Side-chain swaps in a minibinder against a carboxypeptidase regulatory-like domain

The target sequence comes from a carboxypeptidase regulatory-like domain-containing protein of Planctomycetaceae: MKTKASSFNSVYVLFFLISFSGCLGDGADPLPDLYEVTGVITLDGQPLGNAKVVFEPEAVREKARRRASSATTKADGSYRLYYNPKAAGATSGKHQVTIFKLPDDNEEPSDEQSIPAKYNEKTELTADVTEGDNTINFDLKSN

The starting design is a minibinder of 63 residues: SDEELAEYIMKLSDDDDVDGMYELKKKLIERVKDPKIRRRLERYLKFEYKFMKYRAERRKAKQ

This is the structural model for those sequences.
Amino acid sequence: MKTKASSFNSVYVLFFLISFSGCLGDGADPLPDLYEVTGVITLDGQPLGNAKVVFEPEAVREKARRRASSATTKADGSYRLYYNPKAAGATSGKHQVTIFKLPDDNEEPSDEQSIPAKYNEKTELTADVTEGDNTINFDLKSN
Amino acid sequence: SDEELAEYIMKLSDDDDVDGMYELKKKLIERVKDPKIRRRLERYLKFEYKFMKYRAERRKAKQ
């Protein structure tokens, strides 16, 4: 049996998982129908890596929680949406889309967003998620 | 691990309780041991909160 000190991280992880199991829809909040969403994001024709893309549904079931699906783009600009840590995809229907650049570990700290506000703070982007597999690309312009 | 916790934090969402999600993520970020990863997550959380709060306020204004 492990010592209390070596079990501290293990016990903490177990306690965390038990708590999050209750928060991750263990029967209190069933998952909606989710459909695969992938795509590629470019900025001025170049892959936009390390960016957060958020699909927020415009309509939700009455009294259901509104949950966005999101992803972080890879270096080649590709992304795959997740509704929560365990469930890939997004609900069907129209979504408002927000895209913002994430800070890089190797970049100087900056609170200024490099992507124009019409893609994030004042987003004009929308997407329609259909039943089945979706490939949805965004070709952004810096000006 | 810190990377696994960071990925978990970034995949959490609750657009109807933006303030509650922000506070939960702050607490989870405090458990990240690597200061570079923690600082990255803190900056990410500032951007996320800004954009999600703004959108939530716009939804209420249209109601």

The site is a set of target strands flanked by loops. The binder's third helix lies across the target's V54, F100, L102 and P103, a nonpolar patch bordered by the acidic E56, D105 and E121. The end of the binder's first helix and the loop after it meet the target's Y82 and P85 and its arginine-rich stretch from R65 to A68.

All structures and binding effects here are computed predictions, not laboratory measurements. Each step makes one swap in the baseline, which is the best binder design so far.

Step 1 is S13I. With this swap, the binder's predicted hold on the target loosens greatly. In the binder's loop, S13 hydrogen bonds to the target's R67 and to the backbone of A68. The isoleucine variant cannot be placed reliably, so it has no new contacts to read. A bulky, branched side chain may not fit where the chains run so close. The start remains the baseline.

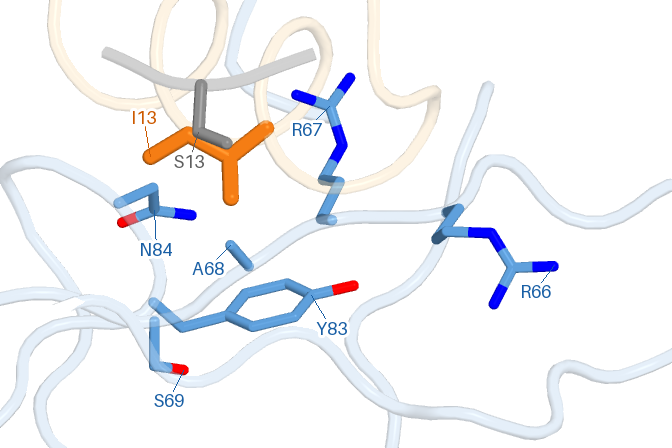
S13I is laid onto the earlier design's pose, with the old side chain gray, the new one orange and target residues, including R67 and A68, blue. The close-ups each come from a single predicted structure, whose polar contacts are dashed; the text counts only contacts that most of the models share.

Step 2 is D16Y, and its predicted effect on binding is neutral. Like aspartate, tyrosine at this loop position rests against the target's R66 and hydrogen bonds to its backbone, though contact with R65 goes. The pose shifts: the binder's Y44 gains contacts while its D14 loses a salt bridge. These changes may cancel, and the swap is not kept.

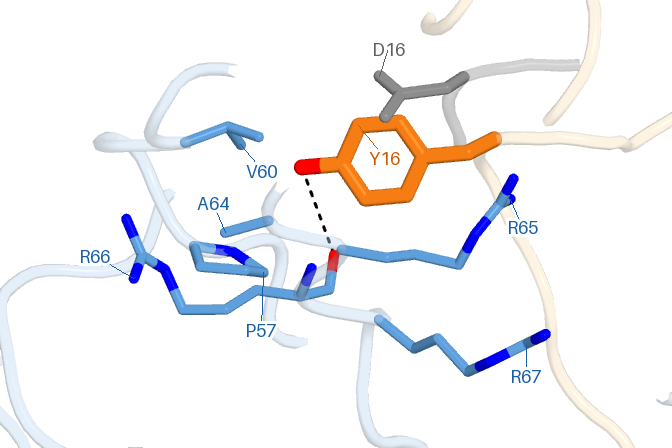
D16Y is shown with the target's R65, R66 and R67.

Step 3 tries F47L. The computed verdict is a large gain. On the third helix, phenylalanine touches the target's F100, P103 and D111; leucine sits against F100 and L102. The binder's Y44 also reaches the target's P103, though its M52 leaves the target's V54. A smaller nonpolar side chain plausibly lets the helix settle better onto this patch. F47L enters the baseline.

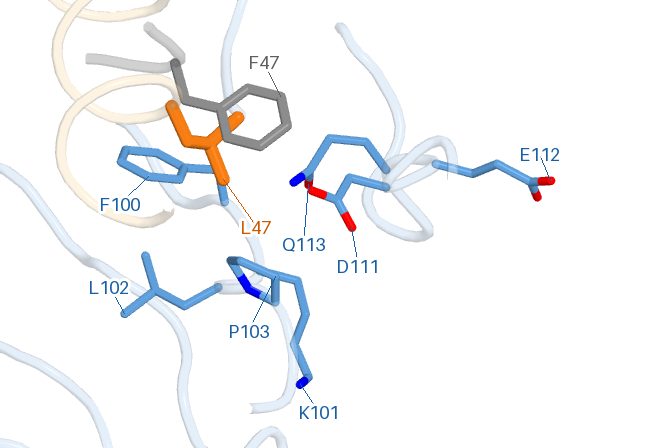
F47L is shown with the target's F100, L102, P103 and D111.

In step 4, the F51Y mutant is expected to bind about as well as the baseline. One helical turn beyond L47, either ring lies against the target's F100, N120 and E121, although tyrosine lacks a contact with Q113. The added hydroxyl makes no hydrogen bond to the target and seems to offer little. F51 stays.

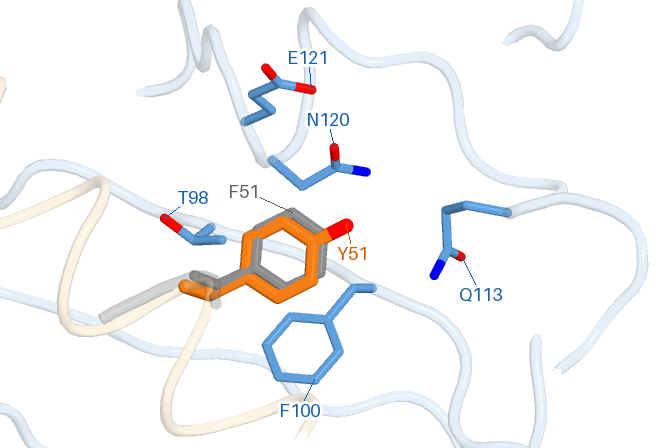
F51Y is shown with the target's F100, Q113, N120 and E121.

Step 5 sets S13A against the baseline, and the two rank about equally for predicted binding. Alanine gives up serine's hydrogen bonds and simply touches the target's R67. The binder's D14 loses its salt bridge to the target's R65 but gains a backbone hydrogen bond with A68. Read alongside S13I, this suggests that small size matters more here than the hydroxyl. Serine is retained.

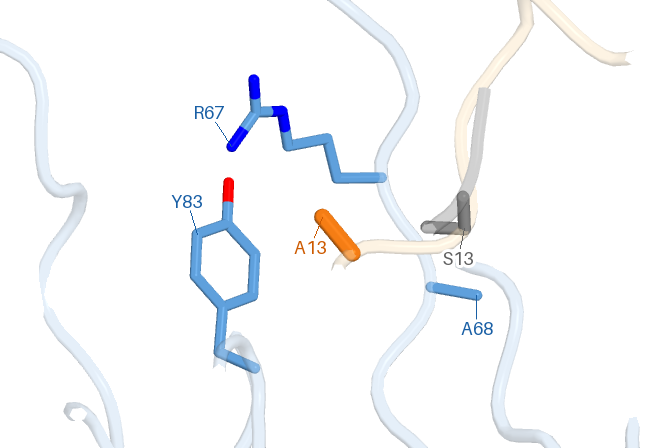
S13A is shown with the target's R67, A68 and Y83.

Step 6 is R58E, which in the model appears to boost binding. Near the end of the third helix, arginine hydrogen bonds to the target's Q96 and the backbones of N120 and E121, whereas glutamate makes no lasting contact. The benefit is therefore probably indirect: the binder's M52 now nestles against the target's V54 and T98, hinting at a better seated helix. R58E is carried forward with F47L.

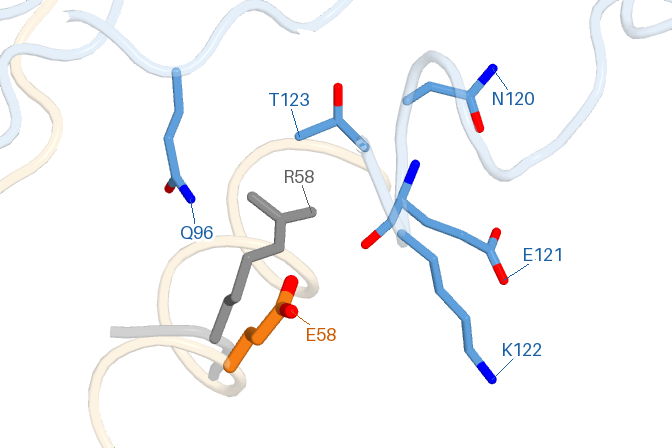
R58E is shown with the target's Q96, N120 and E121.

Step 7 is F51L, and with it the modelled hold on the target loosens. Leucine keeps the target's F100 and E121 but no longer reaches N120. The substitution that helps at binder position 47 thus costs something a turn away, perhaps because this spot needs the breadth of a ring. The swap is dropped.

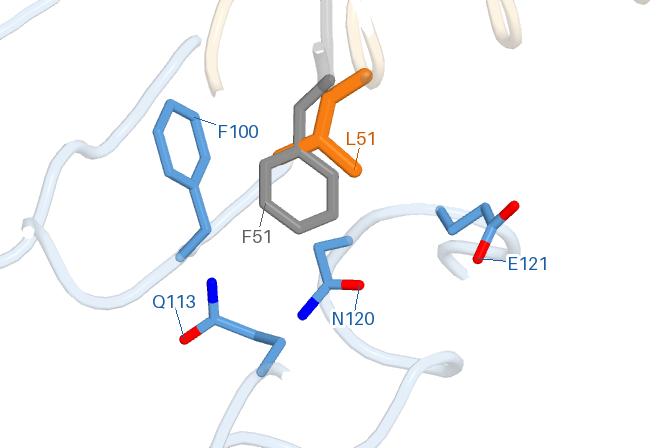
F51L is shown with the target's F100, N120 and E121.

Step 8 is R31Y, whose computed effect on binding is negative. In the current baseline, this second-helix arginine has no stable partner on the target. Tyrosine finds the target's L17, but the binder's S13 and D15 lose their packing against the target's A68 and E56, respectively. The new contact may come at the loop's expense. R31 stays.

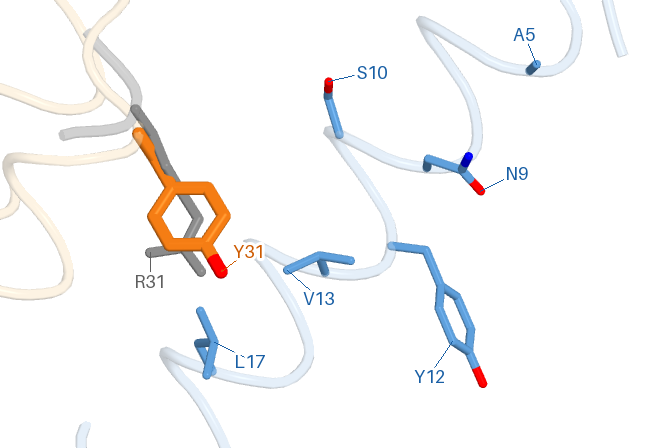
R31Y is shown with the target's Y12, V13 and L17.

Step 9 tries K36R. The predicted verdict is neutral. Lysine, early in the third helix, only grazes the target's D105, and arginine forms no persistent contact. Exchanging one positive side chain for another at the rim seems to matter little, and the baseline stands.

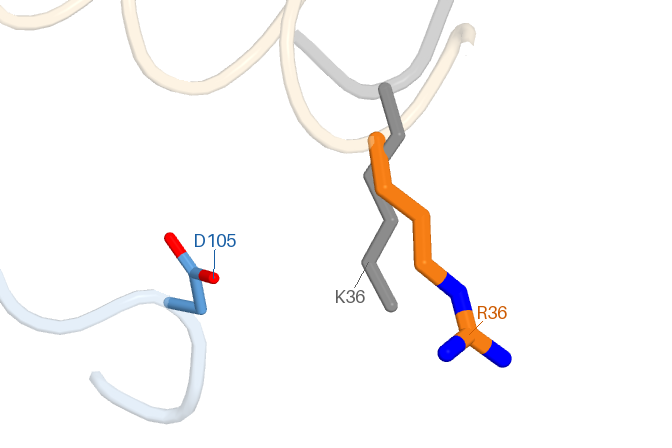
K36R is shown with the target's D105.

In step 10, the F51W mutant is expected to bind far less avidly than the baseline. Tryptophan touches the target's F100 and E121 but loses N120, and the binder's M52 comes away from the target's V54 and T98. The double ring may be too large for the helix to lie flush. Taken with leucine and tyrosine, it points to a single six-membered ring as the best fit. F51 is kept.

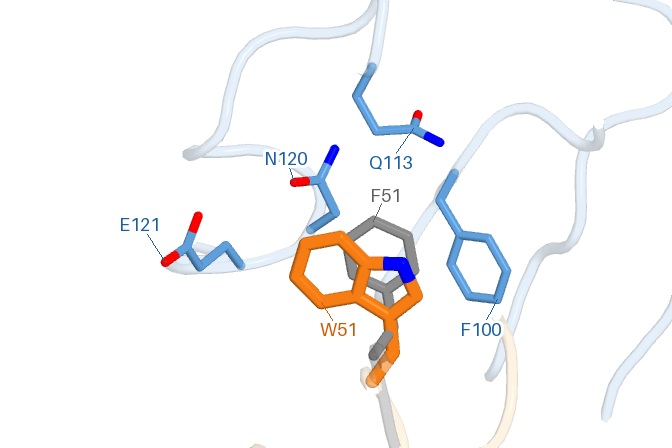
F51W is shown with the target's F100, N120 and E121.

Step 11 compares D14P with the baseline, and the variant ranks higher for predicted binding. The loop trades aspartate's salt bridge with the target's R65 for proline's packing against V54 and A68, plus a backbone hydrogen bond with A68. Next door, the binder's S13 gains hydrogen bonds to the target's S70. Proline restricts backbone rotation, so it may hold the loop in a shape that suits the target. D14P joins the baseline.

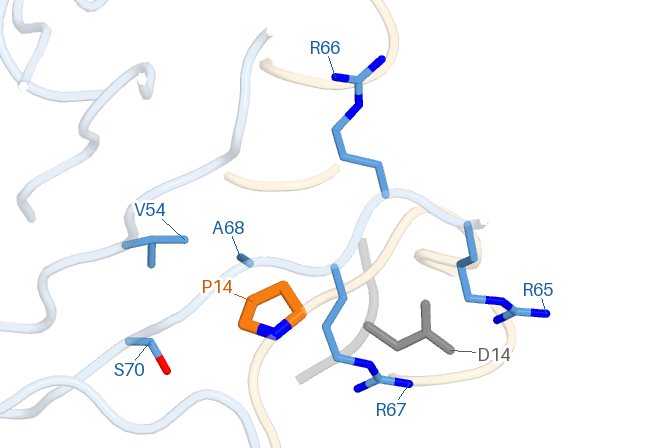
D14P is shown with the target's V54, R65, A68 and S70.

Step 12 is E7Q, which appears neutral in the prediction. Neither glutamate nor glutamine at this first-helix position keeps in touch with the target, so the lost charge presumably goes unnoticed at the interface. E7 remains.

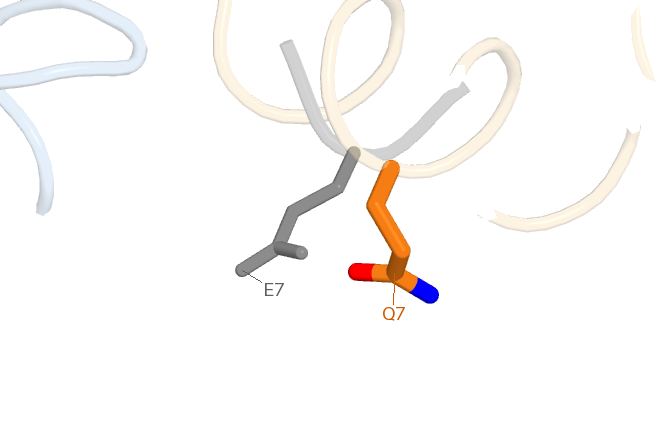
E7Q is shown, with no target residue near enough to draw.

Step 13 is R55K, and the binder's predicted hold loosens. From the third helix, arginine hydrogen bonds to the target's Q96 and the backbone of E121 while leaning on T123. Lysine keeps Q96 and adds a salt bridge to the target's E56, but lets go of E121 and T123. Charge alone apparently cannot replace arginine's broad, hydrogen-bonding tip. The swap is set aside.

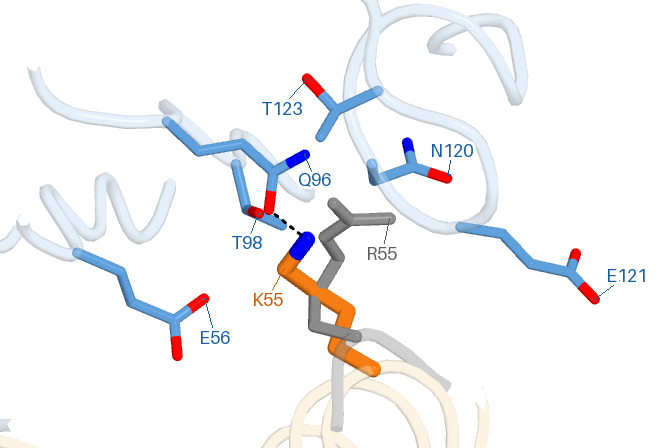
R55K is shown with the target's E56, Q96, E121 and T123.

Step 14 is S13P, and its modelled effect on binding is negative. Serine now hydrogen bonds to the target's R67, S70 and Y82. Proline, having neither a hydroxyl nor a backbone NH, only presses against the target's A68, S69, Y83 and N84. The binder's P14 also loses its hydrogen bond to the target's A68, suggesting that adjacent prolines distort the loop. S13 stays.

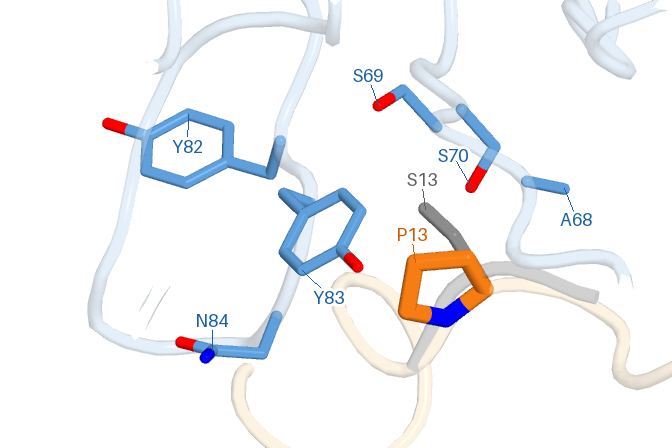
S13P is shown with the target's A68, S69, S70, Y83 and N84.

Step 15 tries L12W. The computed verdict is a large loss. At the start of the binder's loop, leucine rests on the target's P85. Tryptophan keeps that contact and adds N84, yet the binder's D16 and K36 part from the target's R65 and D105, respectively. Its bulk may nudge the binder out of position, though the contacts do not fully explain so large a drop. L12 is retained.

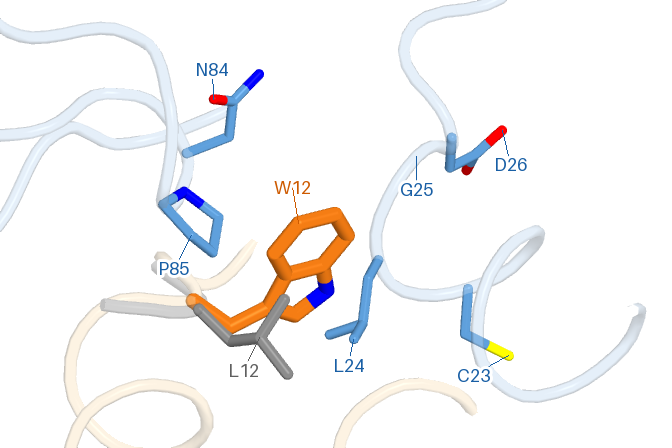
L12W is shown with the target's N84 and P85.

In step 16, the L47N mutant is predicted to bind less avidly than the baseline. Leucine here covers the target's F100 and P103, while asparagine reaches only F100. The two are similar in size, so the likely cost is placing a polar amide on a nonpolar surface. New packing by the binder's M10 and R40 does not make up for it, and L47 stays.

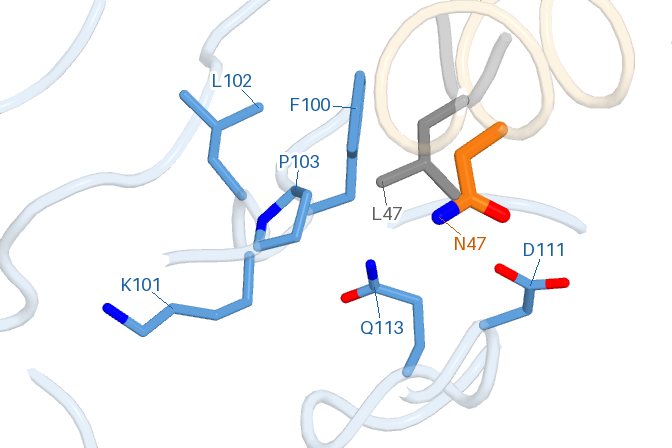
L47N is shown with the target's F100, L102 and P103.

Step 17 weighs Y54E against the baseline, and they rank about level for computed binding. Both side chains extend from the third helix to touch the target's E121. Glutamate brings like charges together, but water may screen the repulsion. The ring seems dispensable, although the baseline keeps it.

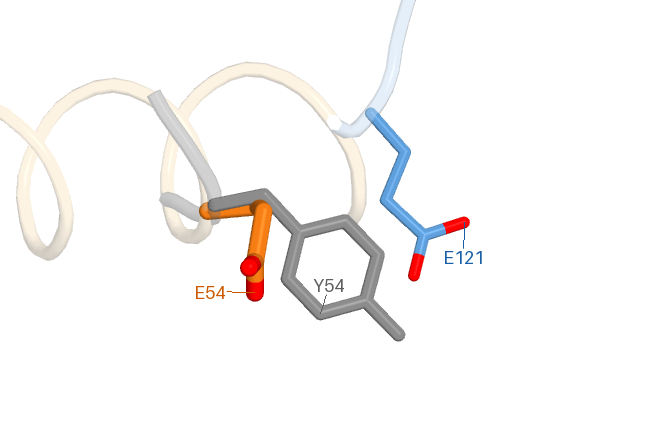
Y54E is shown with the target's E121.

Step 18 is R55F, which in the model appears to compromise binding. Phenylalanine lies against the target's T98, E121 and T123 but cannot form arginine's hydrogen bonds. As with lysine, the binder's M52 loses the target's T98. Both results suggest that arginine's particular bonding geometry helps position this part of the helix. R55 is kept.

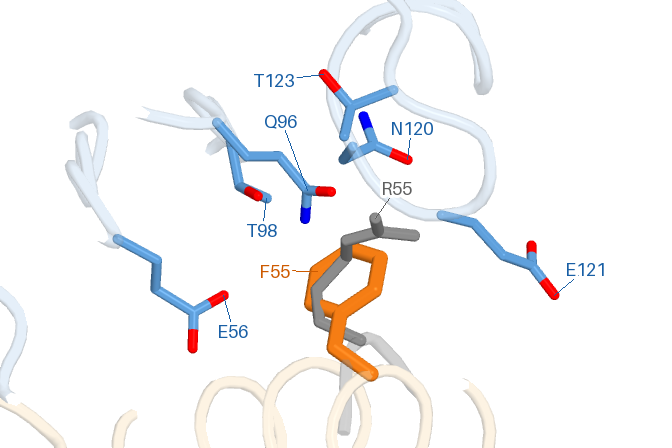
R55F is shown with the target's Q96, T98, E121 and T123.

Step 19 is M10W, and with it the predicted hold on the target loosens. This first-helix position hydrogen bonds through its backbone to the target's K52 with either side chain. Tryptophan adds packing against the target's K52 and L102 and a hydrogen bond to T72, so the contacts do not explain the loss. M10 stays.

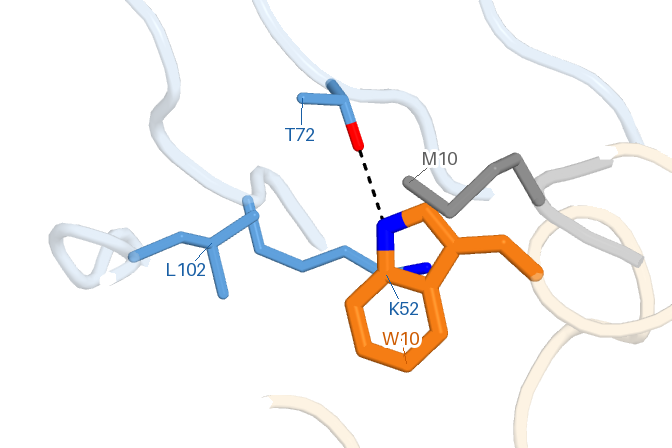
M10W is shown with the target's K52, T72 and L102.

The best design overall carries D14P, F47L and R58E. It ranks far above the start for predicted binding, and its interface is modelled with confidence. Its sequence is: SDEELAEYIMKLSPDDDVDGMYELKKKLIERVKDPKIRRRLERYLKLEYKFMKYRAEERKAKQ

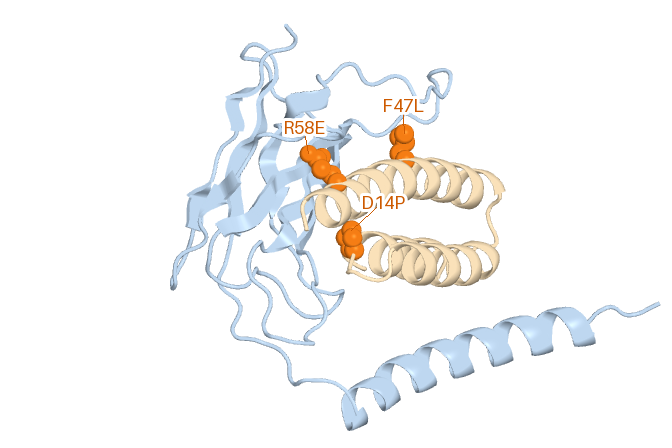
The final complex is shown with the target pale blue, the binder pale orange and the side chains changed by D14P, F47L and R58E as orange spheres.

The predictions favor a binder whose third helix fits closely around the target's F100. That means a compact nonpolar side chain at binder position 47, with leucine preferred to phenylalanine or asparagine, and a single aromatic ring at 51. Position 55 does best with arginine, bonded to the target's Q96 and E121, whereas 58 does better with glutamate than arginine. The binder's Y44 and M52 extend the packing, and its R40, E48 and R59 form salt bridges, though none of these is varied here.

In the binder's loop, the predictions favor a small residue at 13 followed by proline at 14, lying along the target's R67 to S70. Binder positions 7, 16, 36 and 54 tolerate the swaps tried. The choices to avoid are isoleucine or proline at 13, tyrosine at 31, leucine at 51, lysine or phenylalanine at 55, and tryptophan at 10, 12 or 51. On this target, the predictions reward a side chain that fits its place more than one that simply touches more.